Biochemist: The target is a bacterial protein of the crotonase/enoyl-CoA hydratase family, with this sequence: MSVVLFERRGSVALITLNRPEARNAVNPEVAVRLARAWEEVKGDPQIRAAVVTGAGDKSFCAGADLARLIPLFTGARAPEDEWDEALRKDPAISDRALLREFDPEKPIIAAVTGFCIAGGMEMLQATDIRVAAEDSKFGLQEPKWGLFPISGSTVRLPRQIPYAVAMEILLTGDLIDAGRAYDIGLVNRVVPRGDVLATALGIAQTVAENGPVAVRAIRRSARACLDLAEKDALALEREFGMPVFQTEDAREGPRAFKEKRKPKFVGK

The starting design is an 80-residue minibinder: SIEEEKKKSIYLMIFLMLASQAVTYYKYDGLDPDDITLGTVIEYIKEVTDLTEKIWKEFIDIITKYKDELKDIIKDMIER

Structure prediction before any mutation:
């Protein structure tokens, strides 16, 4: 089976990191295939939401396969296969795979079991809605070894959870459990391990059943406005939001309500 | 050579990061601290990395050269 699984469940794309024996670490092949999966989510108009998860019970994602990647990028190791060559030709692939420099422009729901650390923890911060198993663990251990979490955490984490809590996680490198992650707002839901994927898929289905133009505009506006002064943010919100009212779906919603039926949104 | 010293430094850094992960996972899985050894750490690293036989031999040759130091570091990781 592939090291990254891509499945369509109606309008939901399910992306599975599939190296459970390797704690779902991102080697060159995973990086290429995962980047392609995110590009497919962005480019396919029939996909309205995505779920990302890790196979097995041990880890969501342990981050980069450091033994494989670091020597390649530093030049201590020559490329050995087509995946190494792809990364050498386009070093940005890893940033797209971890969603550091790439936005699929559709809602992403994370389904976390086991360890979510390093680049996996950083990819989590690029997701929109997060469901975790009761026994999951989260953290960024890089400072314990004099290293830096370079895939977005120093930018994103202090914006997503209270500053002092983010700094404790970032500076000590200590892990937190699922209960703590829920309490600080890092994750939305904590459920038994066996329920994580079904819960995440259920949330994604709910989102996918809503008007896709509206959903994408809401997501875009929320993300774009975070760093703006309120006056400028409200102006930008209007630019993203007002065109939604001119769509066919904006007419379908009230019509379906009046007719006492489920709306049939077509994405225009 | 300078290139060989850079490679040693890179592989030792990689070992330390992966050893910390191994100790973390083994402790949370409930493994007896006495069973967390250089050998079980190397086994973890072999499981989680996608190295060719050639690169693995280079990695292990470097780790073996510093095994006494690395054993002490692993003990420190377990105690933290």
């Amino acid at each position: 089976m592939s090291v990254v699984l891509f499945e369509r469940r109606g309008s939901v794309a399910l992306i599975t990191l599939n190296r459970p024996e390797a704690r779902n670490a991102v080697n060159p092949e995973v990086a290429v295939r995962l980047a392609r999966a995110w590009e497919e989510v962005k480019g396919d108009p029939q996909i309205r939401a995505a779920v990302v998860t890790g196979a097995g019970d041990k880890s969501f994602c342990a981050g980069a396969d450091l033994a494989r990647l670091i020597p390649l990028f530093t030049g201590a190791r020559a490329p050995e296969d087509e995946w190494d060559e792809a990364l050498r030709k386009d070093p940005a692939i890893s940033d797209r795979a971890l969603l550091r420099e790439f936005d699929p422009e559709k809602p992403i729901i994370a389904a976390v079991t086991g360890f979510c650390i390093a680049g996996g923890m950083e990819m989590l911060q690029a997701t929109d809605i997060r469901v975790a198993a009761e026994d999951s663990k989260f953290g960024l251990q890089e400072p314990k070894w004099g290293l830096f979490p370079i895939s977005g955490s120093t930018v994103r984490l202090p914006r997503q959870i209270p500053y002092a809590v983010a700094m404790e996680i970032l500076l000590t490198g200590d892990l937190i459990d699922a209960g703590r992650a829920y309490d600080i707002g890092l994750v939305n839901r904590v459920v038994p391990r066996g329920d994580v994927l079904a819960t995440a898929l259920g949330i994604a289905q709910t989102v996918a059943e809503n008007g896709p133009v509206a959903v994408r505009a809401i997501r875009r506006s929320a993300r774009a406005c975070l760093d703006l002064a309120e006056k400028d943010a409200l102006a930008l919100e209007r630019e993203f939001g007002m065109p939604v009212f001119q769509t066919e779906d904006a007419r379908e919603g009230p019509r379906a309500f009046k007719e006492k039926r489920k709306p049939k949104f077509v994405g225009k | 050579s300078i290139e060989e010293e850079k490679k040693k430094s890179i592989y030792l850094m990689i070992f330390l990061m992966l050893a910390s992960q191994a100790v973390t996972y083994y402790k949370y899985d409930g493994l007896d601290p006495d069973d967390i050894t250089l050998g079980t750490v190397i086994e973890y690293i072999k499981e989680v990395t996608d190295l060719t036989e050639k690169i693995w031999k280079e990695f292990i040759d470097i780790i073996t050269k510093y095994k006494d130091e690395l054993k002490d570091i692993i003990k420190d990781m377990i105690e933290r």

Where does it sit?

Structural biologist: The binder's first helix lies across a largely nonpolar surface that includes target L66, I70, P71, F115, I117 and W145. Its second helix meets target A22 and R23, while the following loop and the start of the third helix reach target A67, R68, R77 and E80. Every structure and effect here is predicted by a model, with no binding measured.

Biochemist: The first round is V48I. Binder V48, in the second helix, rests against target A22. What does an extra carbon do?

Structural biologist: Computed binding is essentially unchanged, so the parent sequence stays. Isoleucine still meets A22 and adds a backbone hydrogen bond to target R19, apparently too little to matter here.

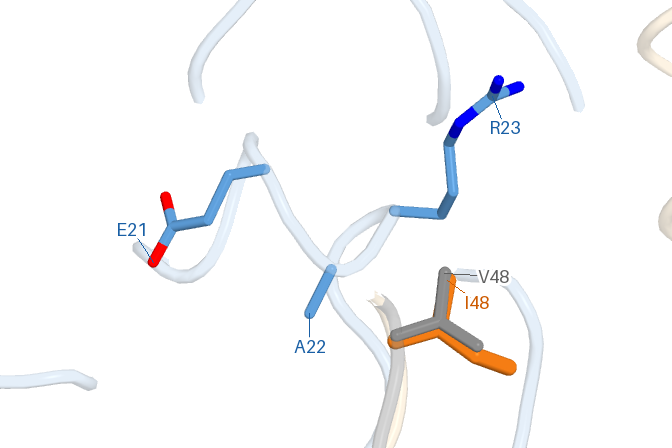
V48I near target E21, A22 and R23, with the old side chain gray, the new one orange and target residues blue. These views use one predicted model apiece and draw its polar contacts as dashes; the description keeps to bonds found in a majority of the models.

Biochemist: What about I10V? That first-helix isoleucine leans on target T74.

Structural biologist: The mutation is computed to be neutral and is left behind. Valine loses T74 and only grazes target I70, suggesting that the original contact contributes little.

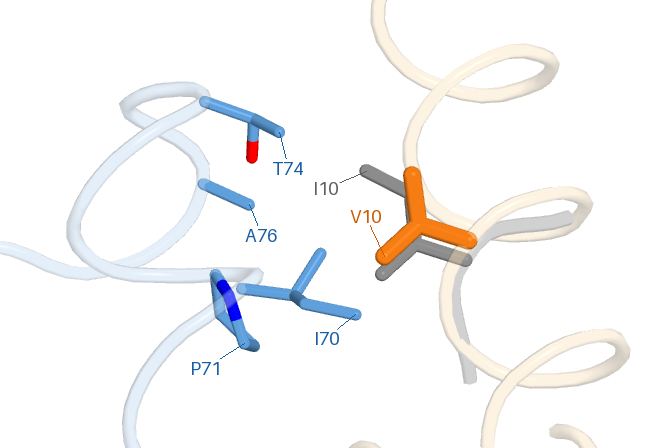
I10V beside target I70, P71, T74 and A76.

Biochemist: Further along that helix, L16 just brushes target W145. How does L16A fare?

Structural biologist: Computed binding holds level, and the parent sequence keeps leucine. Alanine settles against the tryptophan, so a large side chain seems unnecessary there.

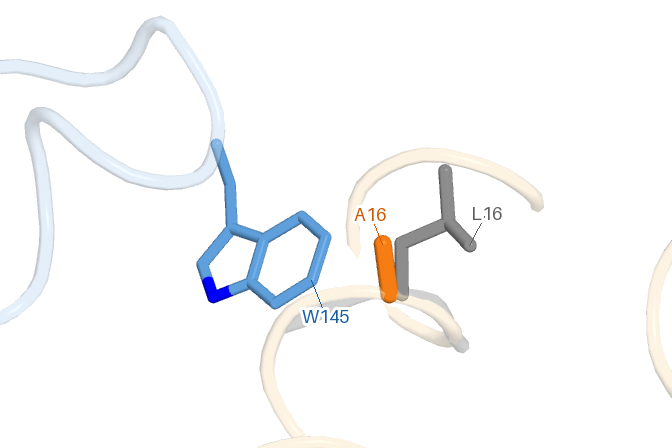
L16A next to target W145.

Biochemist: Binder S20, also in the first helix, touches target W145 and hydrogen-bonds to it. What happens with S20P?

Structural biologist: There is no appreciable computed change, and serine stays. Proline touches W145 without the hydrogen bond, while binder Y11, M13 and I14 lose contact with target P71, L147 and I70, respectively. Proline also tends to strain helices, so the contacts don't explain this tolerance.

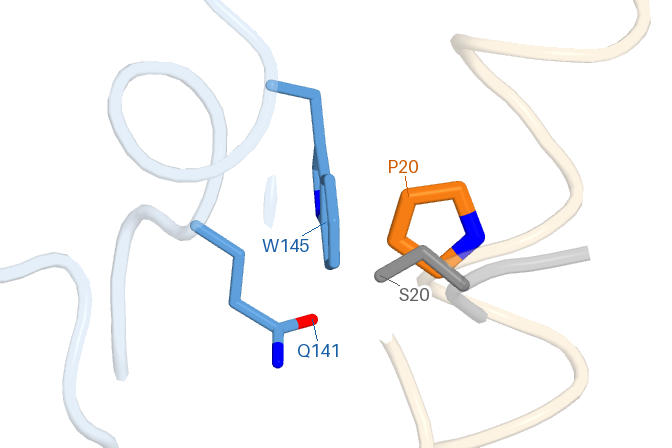
S20P with target Q141 and W145.

Biochemist: Y25F removes a hydroxyl from a first-helix ring that lies against target R23 and F115. And the result?

Structural biologist: It comes out neutral in the prediction and isn't kept. Phenylalanine retains both neighbors and reaches target I117, but binder Y44 loses target R23. The hydroxyl looks dispensable.

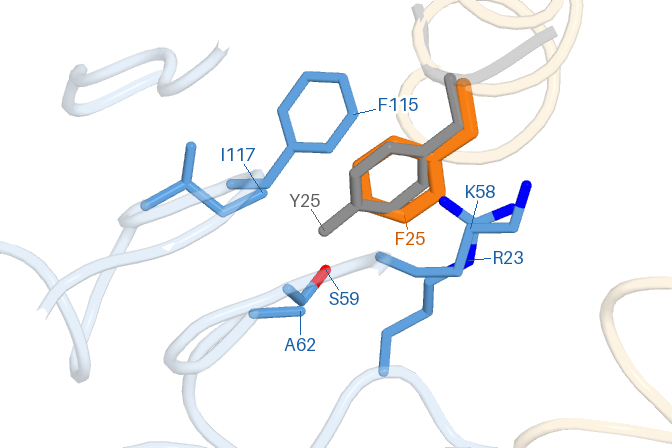
Y25F among target R23, K58, S59, A62, F115 and I117.

Biochemist: In the third helix, binder I55 sits against target R77. What does I55S do?

Structural biologist: Computed binding goes up, and S55 enters the parent sequence. Serine gives up R77 and hydrogen-bonds to target E80, as binder T52 also does. This charged patch probably suits a small hydrogen-bond donor better than a hydrocarbon side chain.

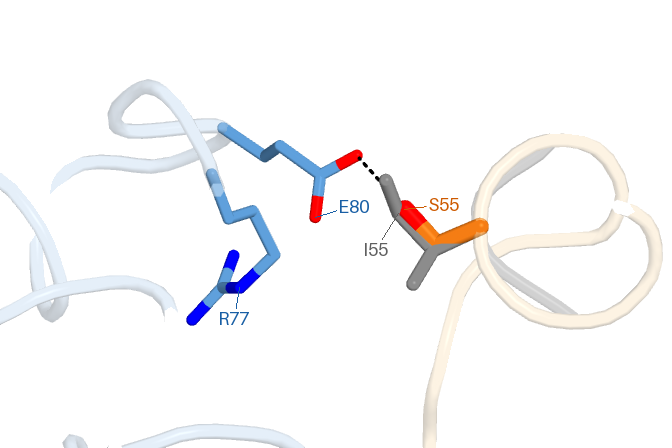
I55S near target R77 and E80.

Biochemist: Next is T49S, in the loop after the second helix. The threonine now hydrogen-bonds to target D65 and contacts target A67.

Structural biologist: The computed effect is negligible, so threonine remains. Serine only skims target R19, D65 and A67, and binder E47 loses its salt bridge to target R23. Possibly in compensation, binder D50 gains a backbone hydrogen bond to D65 and sheds a close approach between their negative charges.

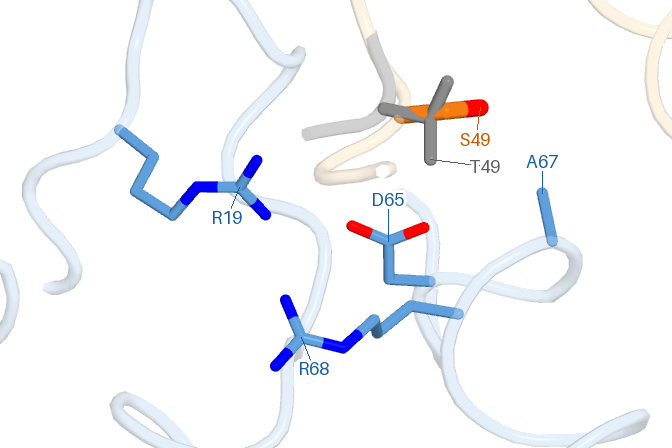
T49S with target R19, D65, A67 and R68.

Biochemist: Back to binder L16 and its glancing contact with target W145. What about L16Q?

Structural biologist: Computed binding doesn't shift, nor does the parent sequence. Glutamine is just as marginal a neighbor of W145, so this position seems to accept polarity as well as a smaller size.

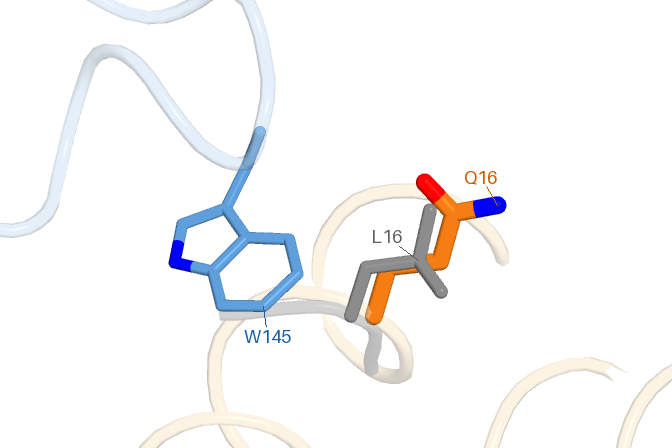
L16Q beside target W145.

Biochemist: Now I14W and L16F together, both in the first helix. I14 nestles among target L66, A67, I70 and P71, while L16 sits at the fringe of target W145.

Structural biologist: The pair is computed to be unfavorable and is dropped. The model can no longer place the binder with confidence, so there are no reliable new contacts to describe. Tryptophan may be too bulky for the space I14 fills, but neither mutation is tested alone, and phenylalanine could contribute.

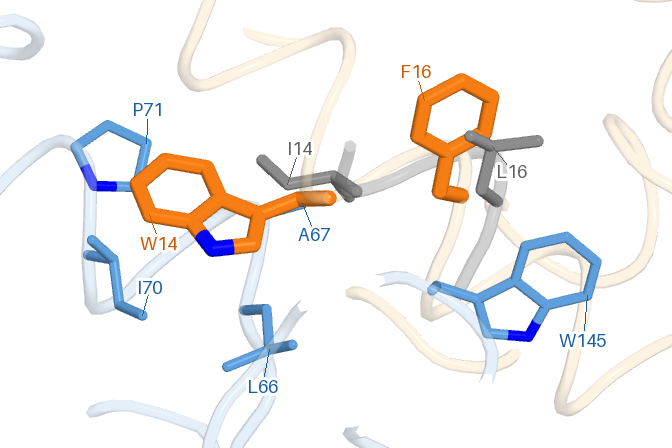
I14W and L16F with target L66, A67, I70, P71 and W145.

Biochemist: Early in the first helix, binder K7 lies against target A76. How does K7R compare?

Structural biologist: The two are about equal in computed binding, and lysine stays. Arginine keeps the contact and adds a hydrogen bond to the A76 backbone, but the salt bridge from binder E47 to target R23 disappears. The changes may cancel.

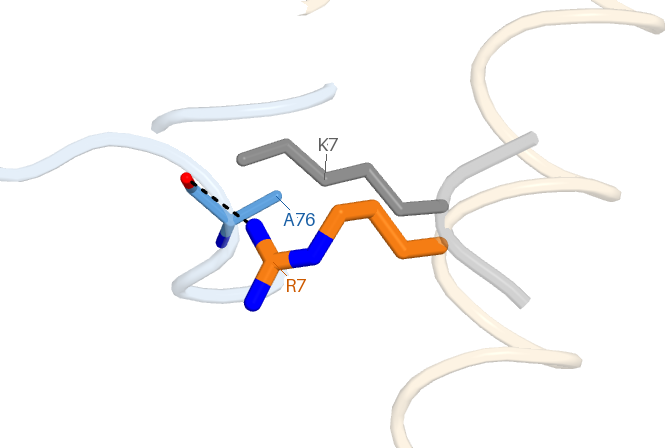
K7R next to target A76.

Biochemist: V48T puts a hydroxyl into the side chain resting on target A22. What follows?

Structural biologist: Computed binding stays flat, so it isn't adopted. Threonine, shaped much like valine, still meets A22, which may be enough. Elsewhere, binder L18 gains target L66, while binder Y44 and E47 let go of target R23.

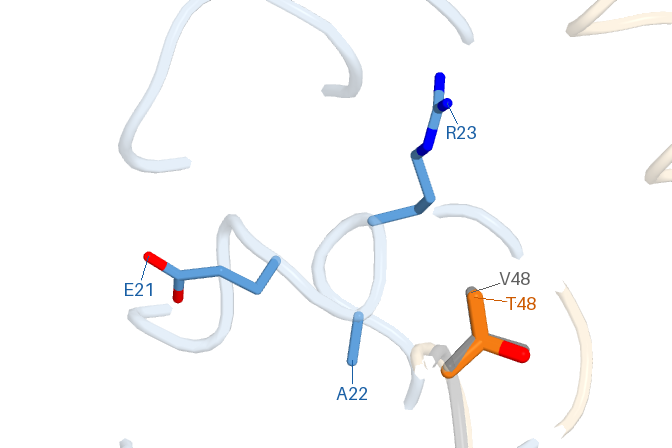
V48T near target E21, A22 and R23.

Biochemist: This round combines Y25M with V48I. In the parent sequence, Y25 contacts target R23 and F115 and hydrogen-bonds to target S59, and V48 touches target A22.

Structural biologist: Together they are computed to be favorable, and both are carried forward. M25 gives up S59, keeps R23 and F115, and reaches target I117. I48 keeps A22, adds R23 and makes its backbone hydrogen bond to target R19, while binder Q21 gains a hydrogen bond to the backbone of target A62.

Flexible methionine may let both helices settle around R23. Although V48I was neutral on the starting design, Y25M is never tested alone, so the credit belongs to the pair.

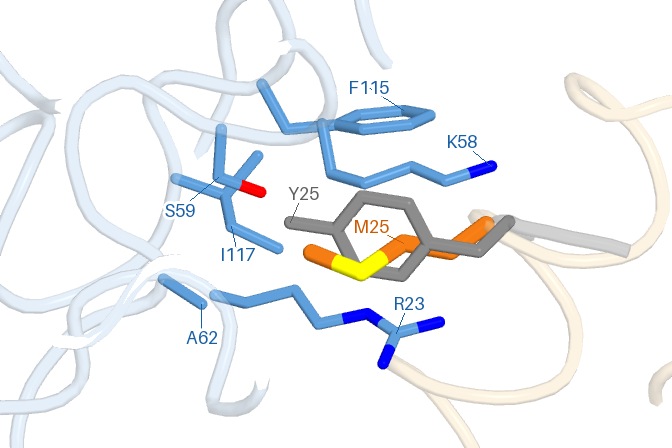
Y25M among target R23, K58, S59, A62, F115 and I117.

Biochemist: And S20E? The serine still touches and hydrogen-bonds to target W145.

Structural biologist: Computed binding goes up sharply, and E20 joins the parent sequence. Glutamate preserves both interactions with W145 and extends to target K144. Its reach and its negative charge near that lysine are plausible reasons, although the model shows packing with K144 rather than a salt bridge. Neither serine nor proline offers that length or charge.

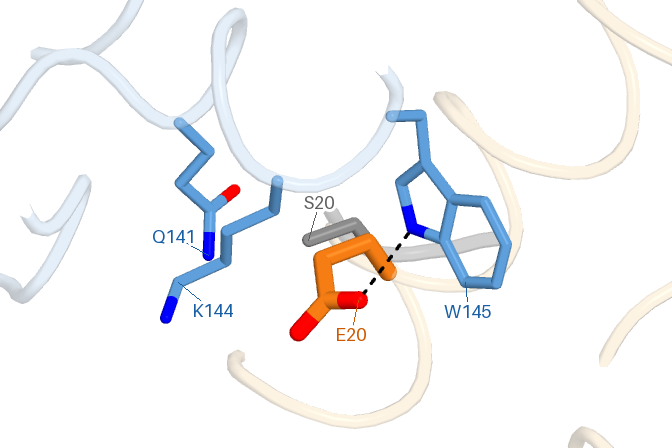
S20E with target Q141, K144 and W145.

Biochemist: Next come L18T and Y44M. First-helix L18 now contacts target L66, and second-helix Y44 lies along target R23.

Structural biologist: This combination is computed to be strongly unfavorable and is discarded. T18 has no lasting partner on the target, while M44 still meets R23. Binder M25 also loses target I117, and binder I48 loses target R23 and A25. A short, polar, branched residue in the helix and the loss of an aromatic ring could each loosen this region, and their effects can't be separated.

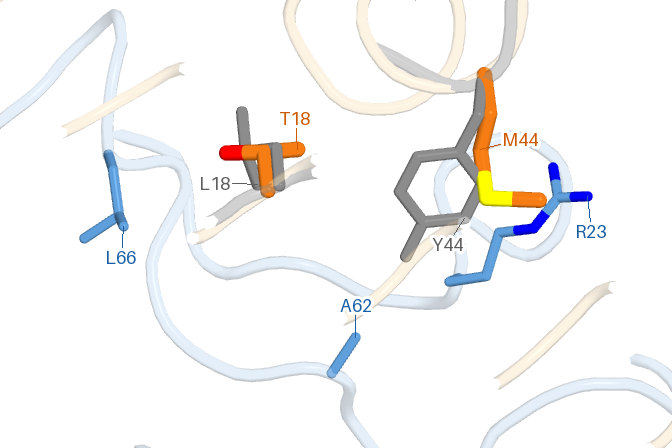
Y44M and L18T near target R23, A62 and L66.

Biochemist: Binder D29, late in the first helix, has no persistent target contact in this parent sequence. What does D29E bring?

Structural biologist: No real change in computed binding, so aspartate stays. Glutamate just grazes target R23, and binder E20 picks up target Q141. Position 29 is probably too peripheral for the extra length to count.

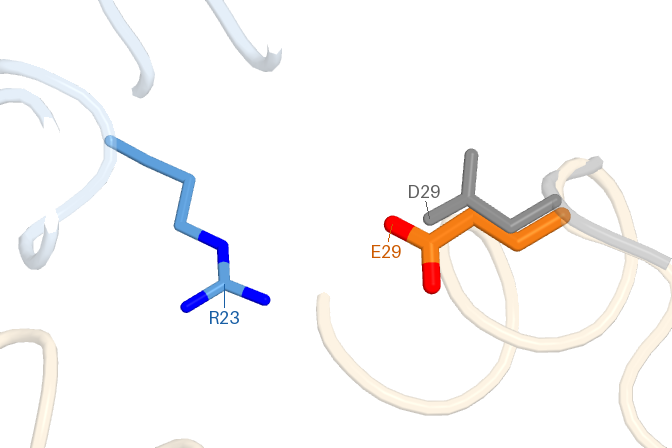
D29E beside target R23.

Biochemist: How does T49S do on the present parent sequence? T49 still hydrogen-bonds to target D65 and touches target A67.

Structural biologist: Again the computed effect is neutral, and T49 is retained. Serine makes only faint contact with target R19, D65 and A67. Binder D50 gains backbone hydrogen bonds to D65 and target R68, while binder I48 loses target R23 and binder L51 loses target R77. The loop seems to trade interactions evenly.

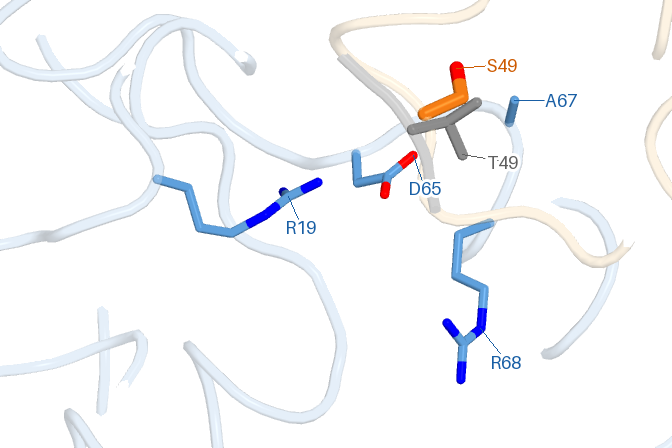
T49S amid target R19, D65, A67 and R68.

Biochemist: What if Y28H accompanies T49S? First-helix Y28 rests on target F115 and K137, and T49 has the same partners, target D65 and A67.

Structural biologist: Computed binding is much as before, and neither is kept. Histidine holds the tyrosine's neighbors, so a smaller ring may suffice, and S49 again makes only light contact. Binder D29 gains a salt bridge to target K58 and binder D50 a backbone hydrogen bond to D65, perhaps offsetting binder M25 and I48 slipping off target I117 and R23.

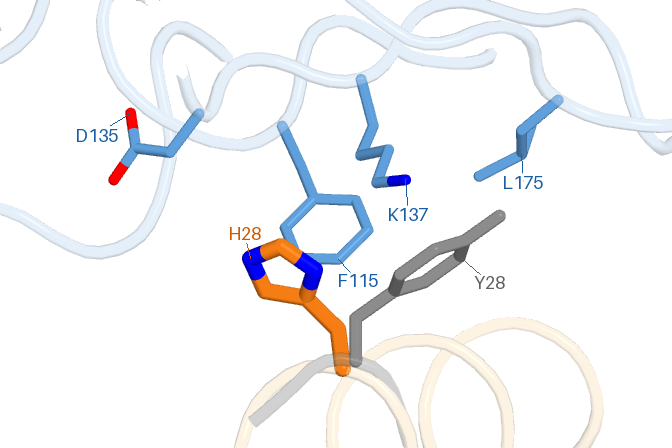
Y28H near target F115, D135, K137 and L175.

Biochemist: Which design comes out best overall?

Structural biologist: The one carrying S20E, Y25M, V48I and I55S. Its computed binding is far above that of the starting design, and its interface is predicted with confidence: SIEEEKKKSIYLMIFLMLAEQAVTMYKYDGLDPDDITLGTVIEYIKEITDLTEKSWKEFIDIITKYKDELKDIIKDMIER

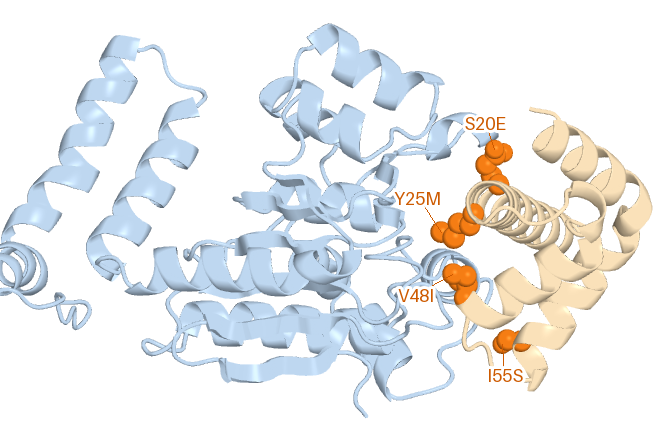
The final complex, with the target pale blue, the binder pale orange and side chains that differ from the start as orange spheres.

Biochemist: So what does this target want from a binder?

Structural biologist: The predictions favor a nonpolar first-helix face, with binder M13, I14, M17 and L18 covering target L66, I70, P71 and L147. They favor glutamate at binder position 20, by target K144 and W145, and a small hydrogen-bond donor at 55, facing target E80. Around target R23, they favor methionine at 25 paired with isoleucine at 48, with the methionine also reaching target F115 and I117.

Binder positions 7, 10, 28, 29 and 49 tolerate the modest mutations tried, and 16 accepts alanine or glutamine. The combinations to avoid, by these predictions, are bulky aromatics at both 14 and 16, and threonine at 18 with methionine at 44.